# Antibody Fv mutations against a clostridial CarD-like protein

The starting design is an antibody Fv set against a CarD-like/TRCF RNAP-interacting domain-containing protein from Clostridia. All structures here are computed, and every effect on binding is predicted rather than measured.

Target: MLMFQAGQKIVYPLHGAGYIEDIEGTENGEYYIIRIPSGNVRIRIPKAGAEKSGIRFPEEKVAVEETIVRVGKSKPVLTDNWNLRQKENLGRLKTGKLEQAAEVIKLLYEQEKKKKLSSVECRLLGMARQIVLSEIISVYEINNEKAEELLANWLES

Starting design: VH: QVQLVQSGAEVKKPGASVKVSCKGSGYTLTNDYIHWVRQAPGQRLEWIGEIYFPWGITRYNQKFKGRVTLTVDISASTAYMELSSLRSEDTAVYYCARYDLDENALDIWGQGTLVTVSS VL: DVVMTQSPLSLPVTPGEPASISCRSSQSILHDNGLSLLNWYLQKPGQSPQLLIYGVSNRASGVPDRFSGSGSGTDFTLKISRVEAEDVGVYYCMQDTYMPPTFGQGTKVEIK

Co-folded model of the target and the binder:
């Protein structure tokens, strides 16, 4: 059973990196109060349900770089079926895993080289980028501009 | 069972601001885009903007850029739309709606909030 | 912005008869990737809009099979095979292939 403490950095699937701001006690049990600094989002969830939500610790610095560099070197095969691509990419983001979100970025960048992205693809790319950038920012303790530089360099390598 | 419940009607003077709330009932807003759409009397529906609940990522219709701010409070399962520098032509019913990522459509709509701007 | 134009704007019908509503876009909303996001909504009197058809031709949950959508590129159609009294209201098409999403003017369906 995962147990988080106040102040602890976490990653919340689809929400991205944040931290446990507080632990709130109530008659119905304890709740985690989670802050996602990007967008200043505040989430309250039952402590008992935290594992089902897919909340995890951030990756180590070395693992973050290695993962994104590996994804950058990959050569994804783009299917012609729009509905299948959409379902696959959304599924990748729902896993809450860094490699999966980075793969969405790579796939959509490769698509963008061929054709202008649709509104749906732009939304998915934005989600994937925020998930990955938030973890880079959290792990490296840097600003958004520097995180953008790292992401671009690693995906190009 | 599953609904979006909006705050009540507002009457405002020109130059004021209004903040409309949109709360999930029967489910918790998570991993959702919430869109805001308005309908002035006798007019077509007009898209105002969208916000992605997990991250507060926003996109705005250029027509409203600079006057509209979309925000979220995940713990309250509530989205907000604030429109500033109100004009008489901002009189409309304002709707929030959930965007279903699988259907790519607005599948659940709030009941609407009438905002009347008059001197 | 993509301009959506509906025809007719007013459609009086007799219950039991078919109805057809046209929606045209100012540019193709068929994306090069194959995506075409054309949705149809019904706003019944005194109510908020409700989703009828998504992705050109897919009926939303609970929508009767008398409703069907078709079309491609710039030309789209909503058909009601037999209009019922509960079908009165204003029908809107909406494109979301390209930002910003845009709606048609609406087609008011009413009983003669």
């Amino acid at each position: 059973m995962l147990m988080f403490q106040a102040g602890q950095k976490i990653v919340y699937p689809l929400h991205g990196a944040g931290y446990i701001e507080d632990i709130e006690g109530t008659e119905n049990g304890e709740y985690y109060i989670i802050r996602i600094p990007s967008g200043n989002v505040r989430i309250r969830i039952p402590k008992a349900g935290a594992e089902k939500s897919g909340i995890r610790f951030p990756e180590e610095k070395v693992a973050v770089e290695e993962t994104i560099v590996r994804v950058g070197k990959s050569k994804p095969v783009l299917t012609d079926n729009w509905n299948l691509r959409q379902k696959e990419n959304l599924g990748r983001l729902k896993t809450g895993k860094l490699e999966q979100a980075a793969e969405v970025i790579k796939l959509l960048y490769e698509q963008e080289k061929k054709k202008k992205l649709s509104s749906v693809e732009c939304r998915l790319l934005g989600m994937a980028r925020q998930i990955v950038l938030s973890e880079i920012i959290s792990v490296y303790e840097i600003n958004n501009e520097k995180a953008e530089e790292l992401l671009a360099n690693w995906l190009e390598s | 069972q599953v609904q979006l419940v909006q705050s009540g009607a507002e009457v405002k003077k020109p130059g004021a601001s209004v903040k409309v709330s949109c709360k999930g009932s029967g489910y918790t807003l998570t991993n959702d885009y919430i869109h805001w759409v308005r309908q002035a009397p006798g007019q077509r529906l007009e898209w105002i903007g969208e916000i992605y609940f997990p991250w507060g990522i926003t996109r705005y219709n250029q027509k409203f850029k600079g006057r509209v701010t979309l925000t979220v409070d995940i713990s309250a399962s509530t989205a907000y739309m604030e429109l500033s520098s109100l004009r008489s032509e901002d009189t409309a019913v304002y709707y929030c709606a959930r965007y279903d990522l699988d259907e790519n459509a607005l599948d659940i709509w709030g009941q609407g909030t009438l905002v009347t701007v008059s001197s | 912005d993509v301009v959506m134009t509906q025809s007719p704007l007013s459609l009086p019908v007799t219950p039991g008869e078919p109805a057809s509503i046209s929606c045209r876009s100012s540019q193709s909303i068929l994306h090069d990737n194959g995506l075409s996001l054309l949705n149809w909504y019904l706003q019944k009197p005194g109510q908020s809009p409700q989703l009828l058809i998504y992705g050109v031709s897919n009926r939303a949950s609970g929508v009767p099979d008398r409703f069907s959508g078709s079309g491609s590129g710039t030309d789209f159609t909503l058909k009601i095979s037999r209009v019922e009294a509960e079908d009165v209201g204003v029908y809107y098409c909406m494109q979301d292939t390209y930002m910003p999403p845009t709606f048609g003017q609406g087609t008011k369906v009413e009983i003669k």

Numbering is sequential along each chain, and antibody residues are marked heavy or light.

The Fv gathers around target R123, which forms salt bridges with heavy E50 and light D96 and lies against heavy Y33 and Y99. Heavy W55 touches target L14, H15, S38, Q130 and I131. The light chain covers target W82 and the region around S119.

## Heavy R59S + light D96N

Heavy R59S + light D96N is predicted to destabilize the complex. Originally, heavy R59 hydrogen-bonds to the target C122 backbone, and light D96 pairs with target R123. The mutant cannot be placed reliably, so the lost charge pairing is only a plausible cause. The starting design remains the working design.

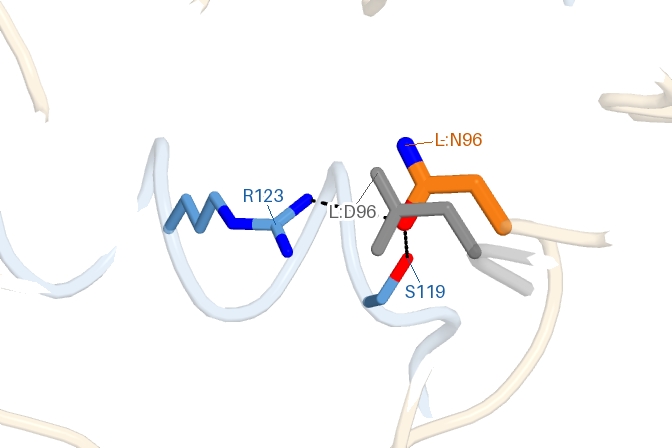
Light D96N beside target S119 and R123, with the old side chain gray, the new one orange and target residues blue. In every panel, a dashed line is a polar contact in that particular model; the discussion ignores those that don't recur across predictions.

## Heavy F53L + light D96G

With heavy F53L + light D96G, predicted affinity falls, and neither mutation is kept. Heavy F53 has no consistent target contact, while glycine at light 96 removes the carboxylate facing target R123. Suspicion again rests on that salt bridge, though the mutant's pose is too uncertain to confirm it.

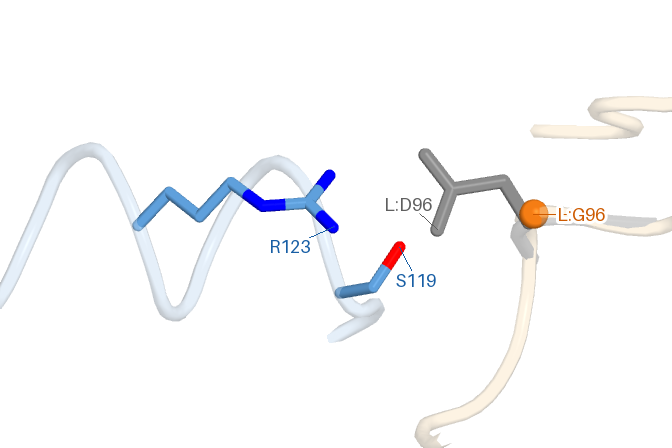
Light D96G near target S119 and R123, with the mutant laid onto the earlier design's pose.

## Heavy P54W + light L35Y

Heavy P54W + light L35Y is predicted to stabilize the complex greatly and becomes the working design. Heavy P54 touches only target H15. Tryptophan also reaches target I36 and V41, and takes over from heavy W55 in hydrogen-bonding to the H15 backbone. Light Y35 keeps target W82 and trades V120 for N83. Covering the hydrophobic strand residues probably helps, though either mutation may contribute.

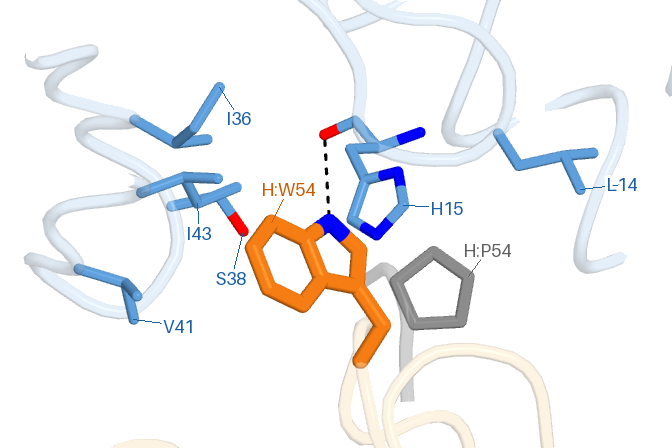
Heavy P54W with target H15, I36, V41 and their neighbors.

## Heavy Y52F + heavy N104H

Heavy Y52F + N104H leaves predicted affinity about level, so the working design stands. Heavy 52 rests against target M127 with or without its hydroxyl. Histidine at heavy 104 adds target W82 to the V120 contact, but the heavy L101 backbone loses its hydrogen bond to target Q86. These effects may cancel.

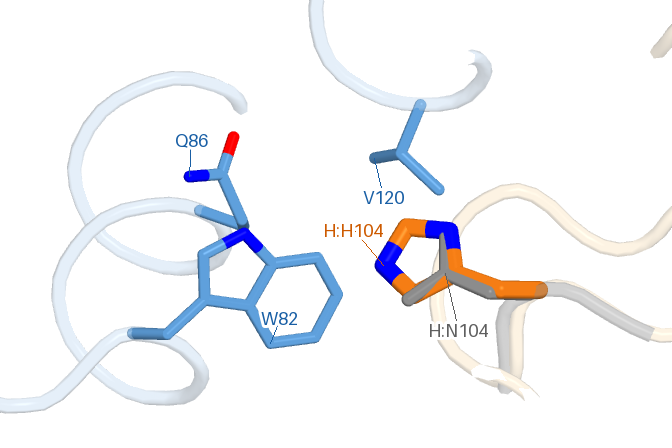
Heavy N104H with target W82, Q86 and V120.

## Heavy Y33F + heavy L101F

For heavy Y33F + L101F, predicted affinity rises, and both mutations carry forward. Heavy F101 keeps leucine's contacts with target Q86, L90 and M127 and adds V120, R123 and L124. Heavy F33 stays against target R123 but loses the hydrogen bond to its backbone, along with the M127 contact. Fuller coverage of this largely nonpolar helical surface seems to outweigh those losses.

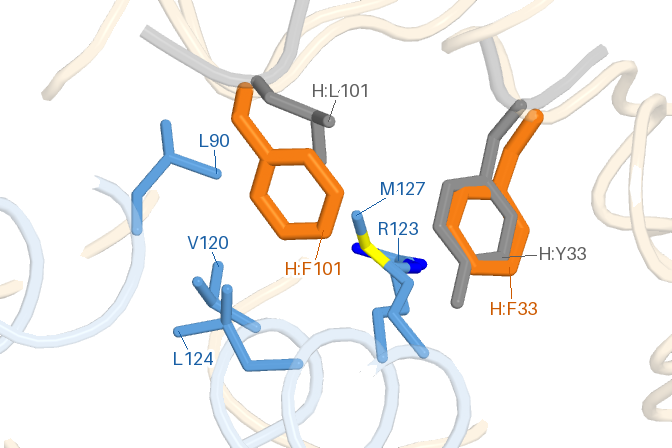
Heavy L101F and Y33F with target L90, V120, R123, L124 and M127.

## Heavy F33E + heavy Y52I

Heavy F33E + Y52I is predicted to destabilize the complex severely and is dropped. Heavy E33 gains a salt bridge to target R123, but heavy I52 only grazes M127, and heavy W55 loses its hydrogen bond to the target L14 backbone. Since target R123 already has acidic partners, another may not repay the loss of aromatic packing.

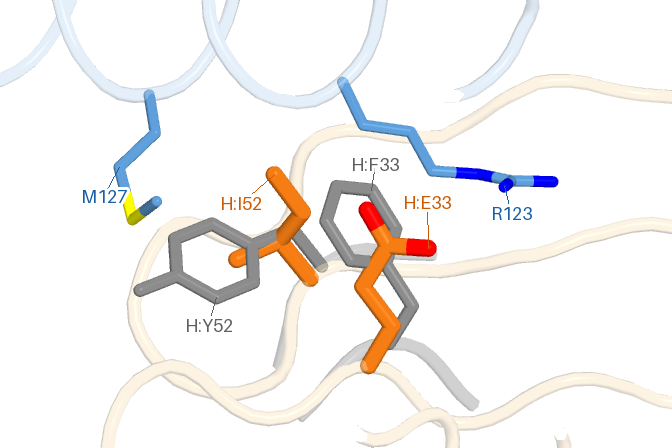
Heavy F33E and Y52I with target R123 and M127.

## Light Y35R + light D96N

After light Y35R + D96N, predicted affinity falls sharply, so the working design stays. In that design, light Y35 lies against target W82 and now hydrogen-bonds to S118, while light D96 engages target S119 and R123. The mutant has no dependable pose. Losing the ring, the acid or both could be responsible.

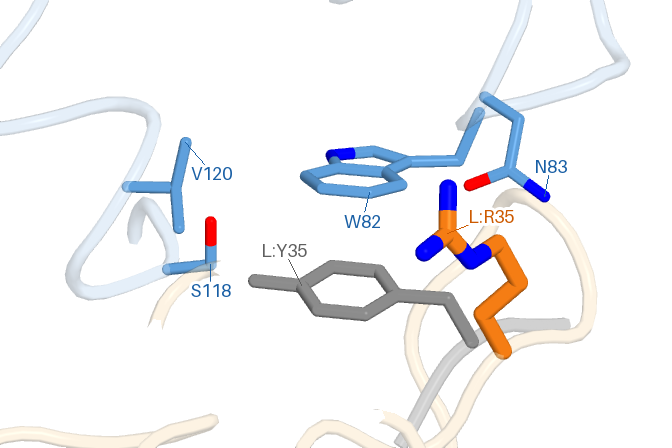
Light Y35R near target W82, N83, S118 and V120, with the mutant laid onto the earlier design's pose.

## Heavy Y52W + heavy F101L

Heavy Y52W + F101L brings a large fall in predicted affinity and is set aside. Heavy W52 adds target Q130 to its M127 contact, but heavy L101 gives up target V120, R123 and L124. Heavy W55 also loses its hold on target L14 and I131, perhaps disturbed by its bulkier neighbor. A new salt bridge from heavy D102 to target K94 apparently cannot compensate.

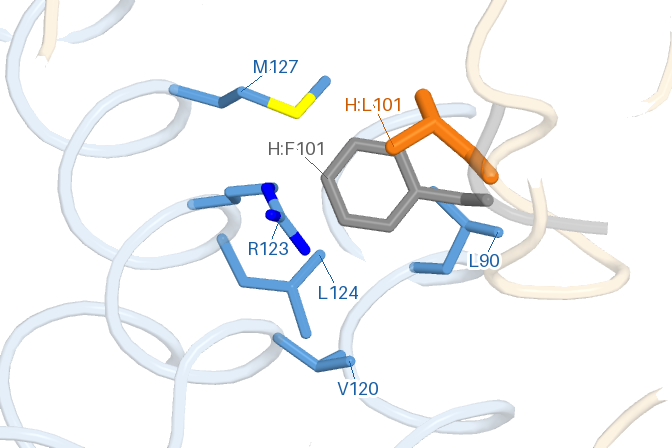
Heavy F101L with target L90, V120, R123, L124 and M127.

## Heavy W54A + light N33G

Heavy W54A + light N33G is predicted to destabilize the complex strongly, and the working design is retained. Heavy A54 loses target I36 and the H15 backbone hydrogen bond, and scarcely reaches H15 or V41. Light G33 gives up asparagine's packing against target W82 and its hydrogen bond to R85. Both truncations plausibly leave surface uncovered.

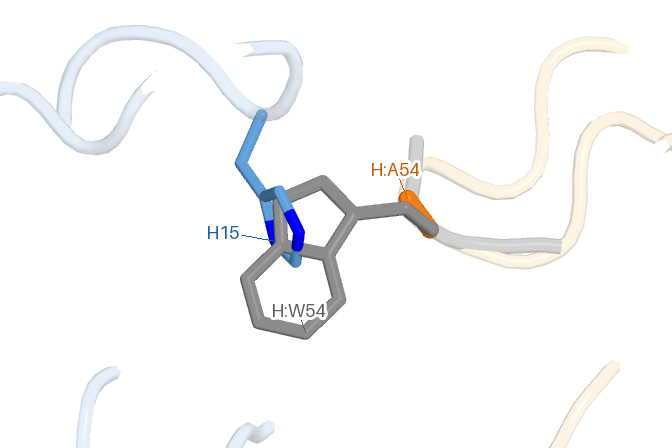
Heavy W54A beside target H15, with the old binder laid onto the new pose.

## Heavy N104F + light M99L

Heavy N104F + light M99L is predicted to stabilize the complex, giving a new working design. Heavy 104 exchanges a hydrogen bond to target Q86 for ring contacts with W82, Q86 and K87, keeping V120. Light L99 still touches target S119, loses its backbone hydrogen bond there and adds C122. Broader packing may explain the gain, even as heavy F101 releases target R123 and light Y35 releases S118.

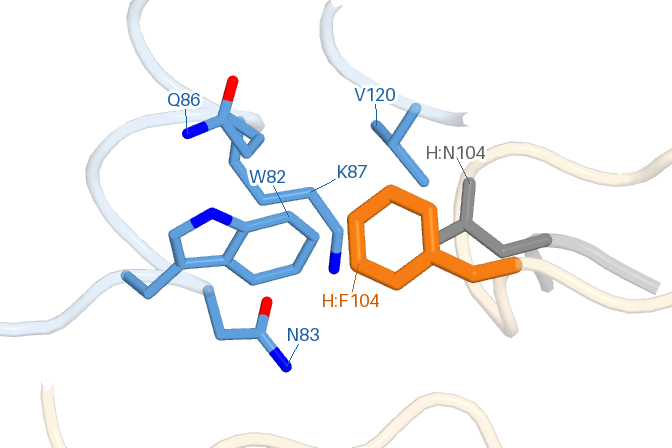
Heavy N104F with target W82, N83, Q86, K87 and V120.

## Heavy I57L + heavy D102R

With heavy I57L + D102R, predicted affinity hardly moves, and neither is adopted. Heavy L57 keeps target G126 but loses Q130. Heavy R102 only brushes target K87, where aspartate makes a backbone hydrogen bond. The salt bridge from light D32 to target K115 also disappears, suggesting that these contacts matter little.

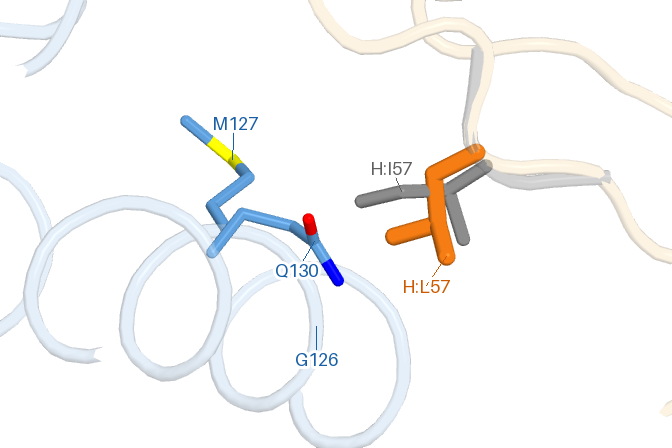
Heavy I57L with target G126, M127 and Q130.

## Light L30I + light L99F

Light L30I + L99F is predicted to be roughly neutral, leaving the working design in place. Either residue at light 30 merely skims target K115. Light F99 swaps packing against target S119 and C122 for a backbone hydrogen bond to S119, so this position appears to tolerate different large nonpolar side chains.

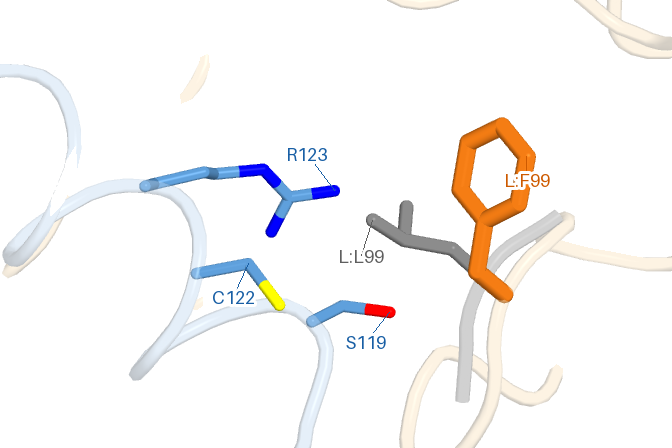
Light L99F with target S119, C122 and R123.

## Heavy W54A + heavy F101L

In the heavy W54A + F101L mutant, predicted affinity falls steeply, and the pair is discarded. Heavy A54 touches target H15 but loses the hydrogen bond to its backbone and the reach to I36 and V41. Heavy L101 keeps target L90 and M127 but loses L124. Thinner packing at both hydrophobic patches is the likely cause.

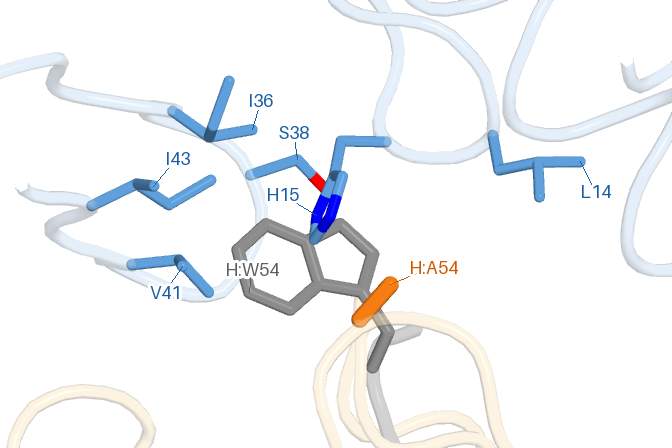
Heavy W54A with target H15, I36, V41 and nearby residues.

## Heavy W54A + light L99A

Heavy W54A + light L99A is predicted to destabilize the complex greatly and is not carried forward. Heavy A54 again retains only target H15. Light A99 makes a backbone hydrogen bond to target S119 but loses leucine's packing, and heavy R59 leaves target C122. The recurring large loss with heavy W54A points to the tryptophan, although it is never changed alone.

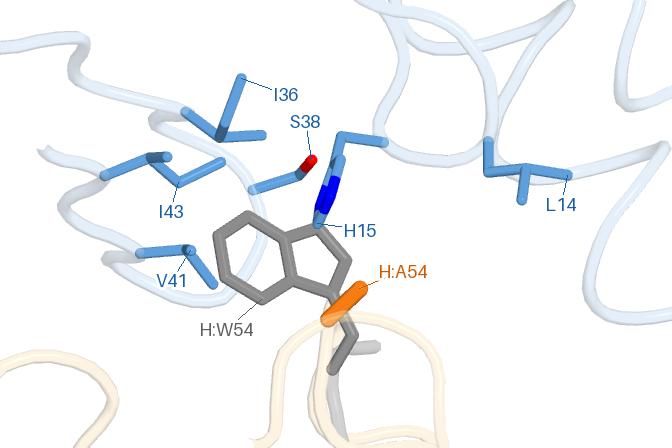
Heavy W54A amid target L14, H15, I36, S38, V41 and I43.

## Heavy Y33F + P54W + L101F + N104F, light L35Y + M99L

The best design combines these mutations. Its interface is modeled with confidence, and its predicted affinity is far above that of the start.

Final design: VH: QVQLVQSGAEVKKPGASVKVSCKGSGYTLTNDFIHWVRQAPGQRLEWIGEIYFWWGITRYNQKFKGRVTLTVDISASTAYMELSSLRSEDTAVYYCARYDFDEFALDIWGQGTLVTVSS VL: DVVMTQSPLSLPVTPGEPASISCRSSQSILHDNGYSLLNWYLQKPGQSPQLLIYGVSNRASGVPDRFSGSGSGTDFTLKISRVEAEDVGVYYCMQDTYLPPTFGQGTKVEIK

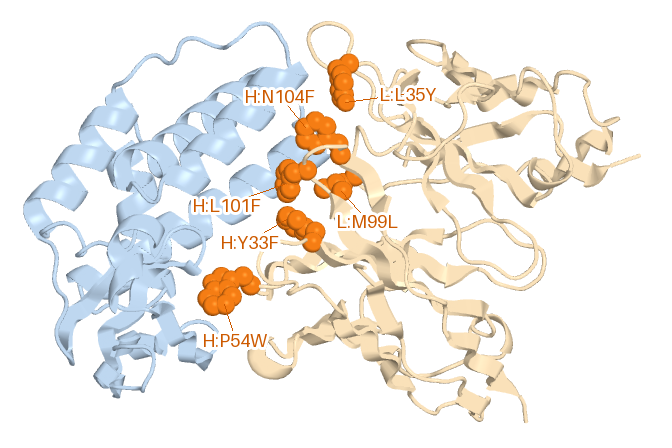
The whole final complex, with the target pale blue, the binder pale orange and side chains that differ from the start as orange spheres.

## What this target wants from a binder

The predictions favor aromatic packing around a charged anchor, though paired mutations leave individual contributions uncertain. The anchor is target R123, met by acids at heavy 50 and light 96 and rings at heavy 33 and 99.

Around it, the models favor tryptophan at heavy 54 over target H15, I36 and V41, with heavy W55 alongside. Phenylalanine suits heavy 101, against target L90, L124 and M127, and heavy 104, against target W82, Q86, K87 and V120. Tyrosine or phenylalanine appears acceptable at heavy 52, as does leucine or phenylalanine at light 99.

The predictions argue against removing the light 96 acid or shrinking heavy 54 or 101. Mutants carrying glutamate at heavy 33, isoleucine or tryptophan at heavy 52, or arginine at light 35 also fare poorly. Added salt bridges do not appear to make up for lost packing.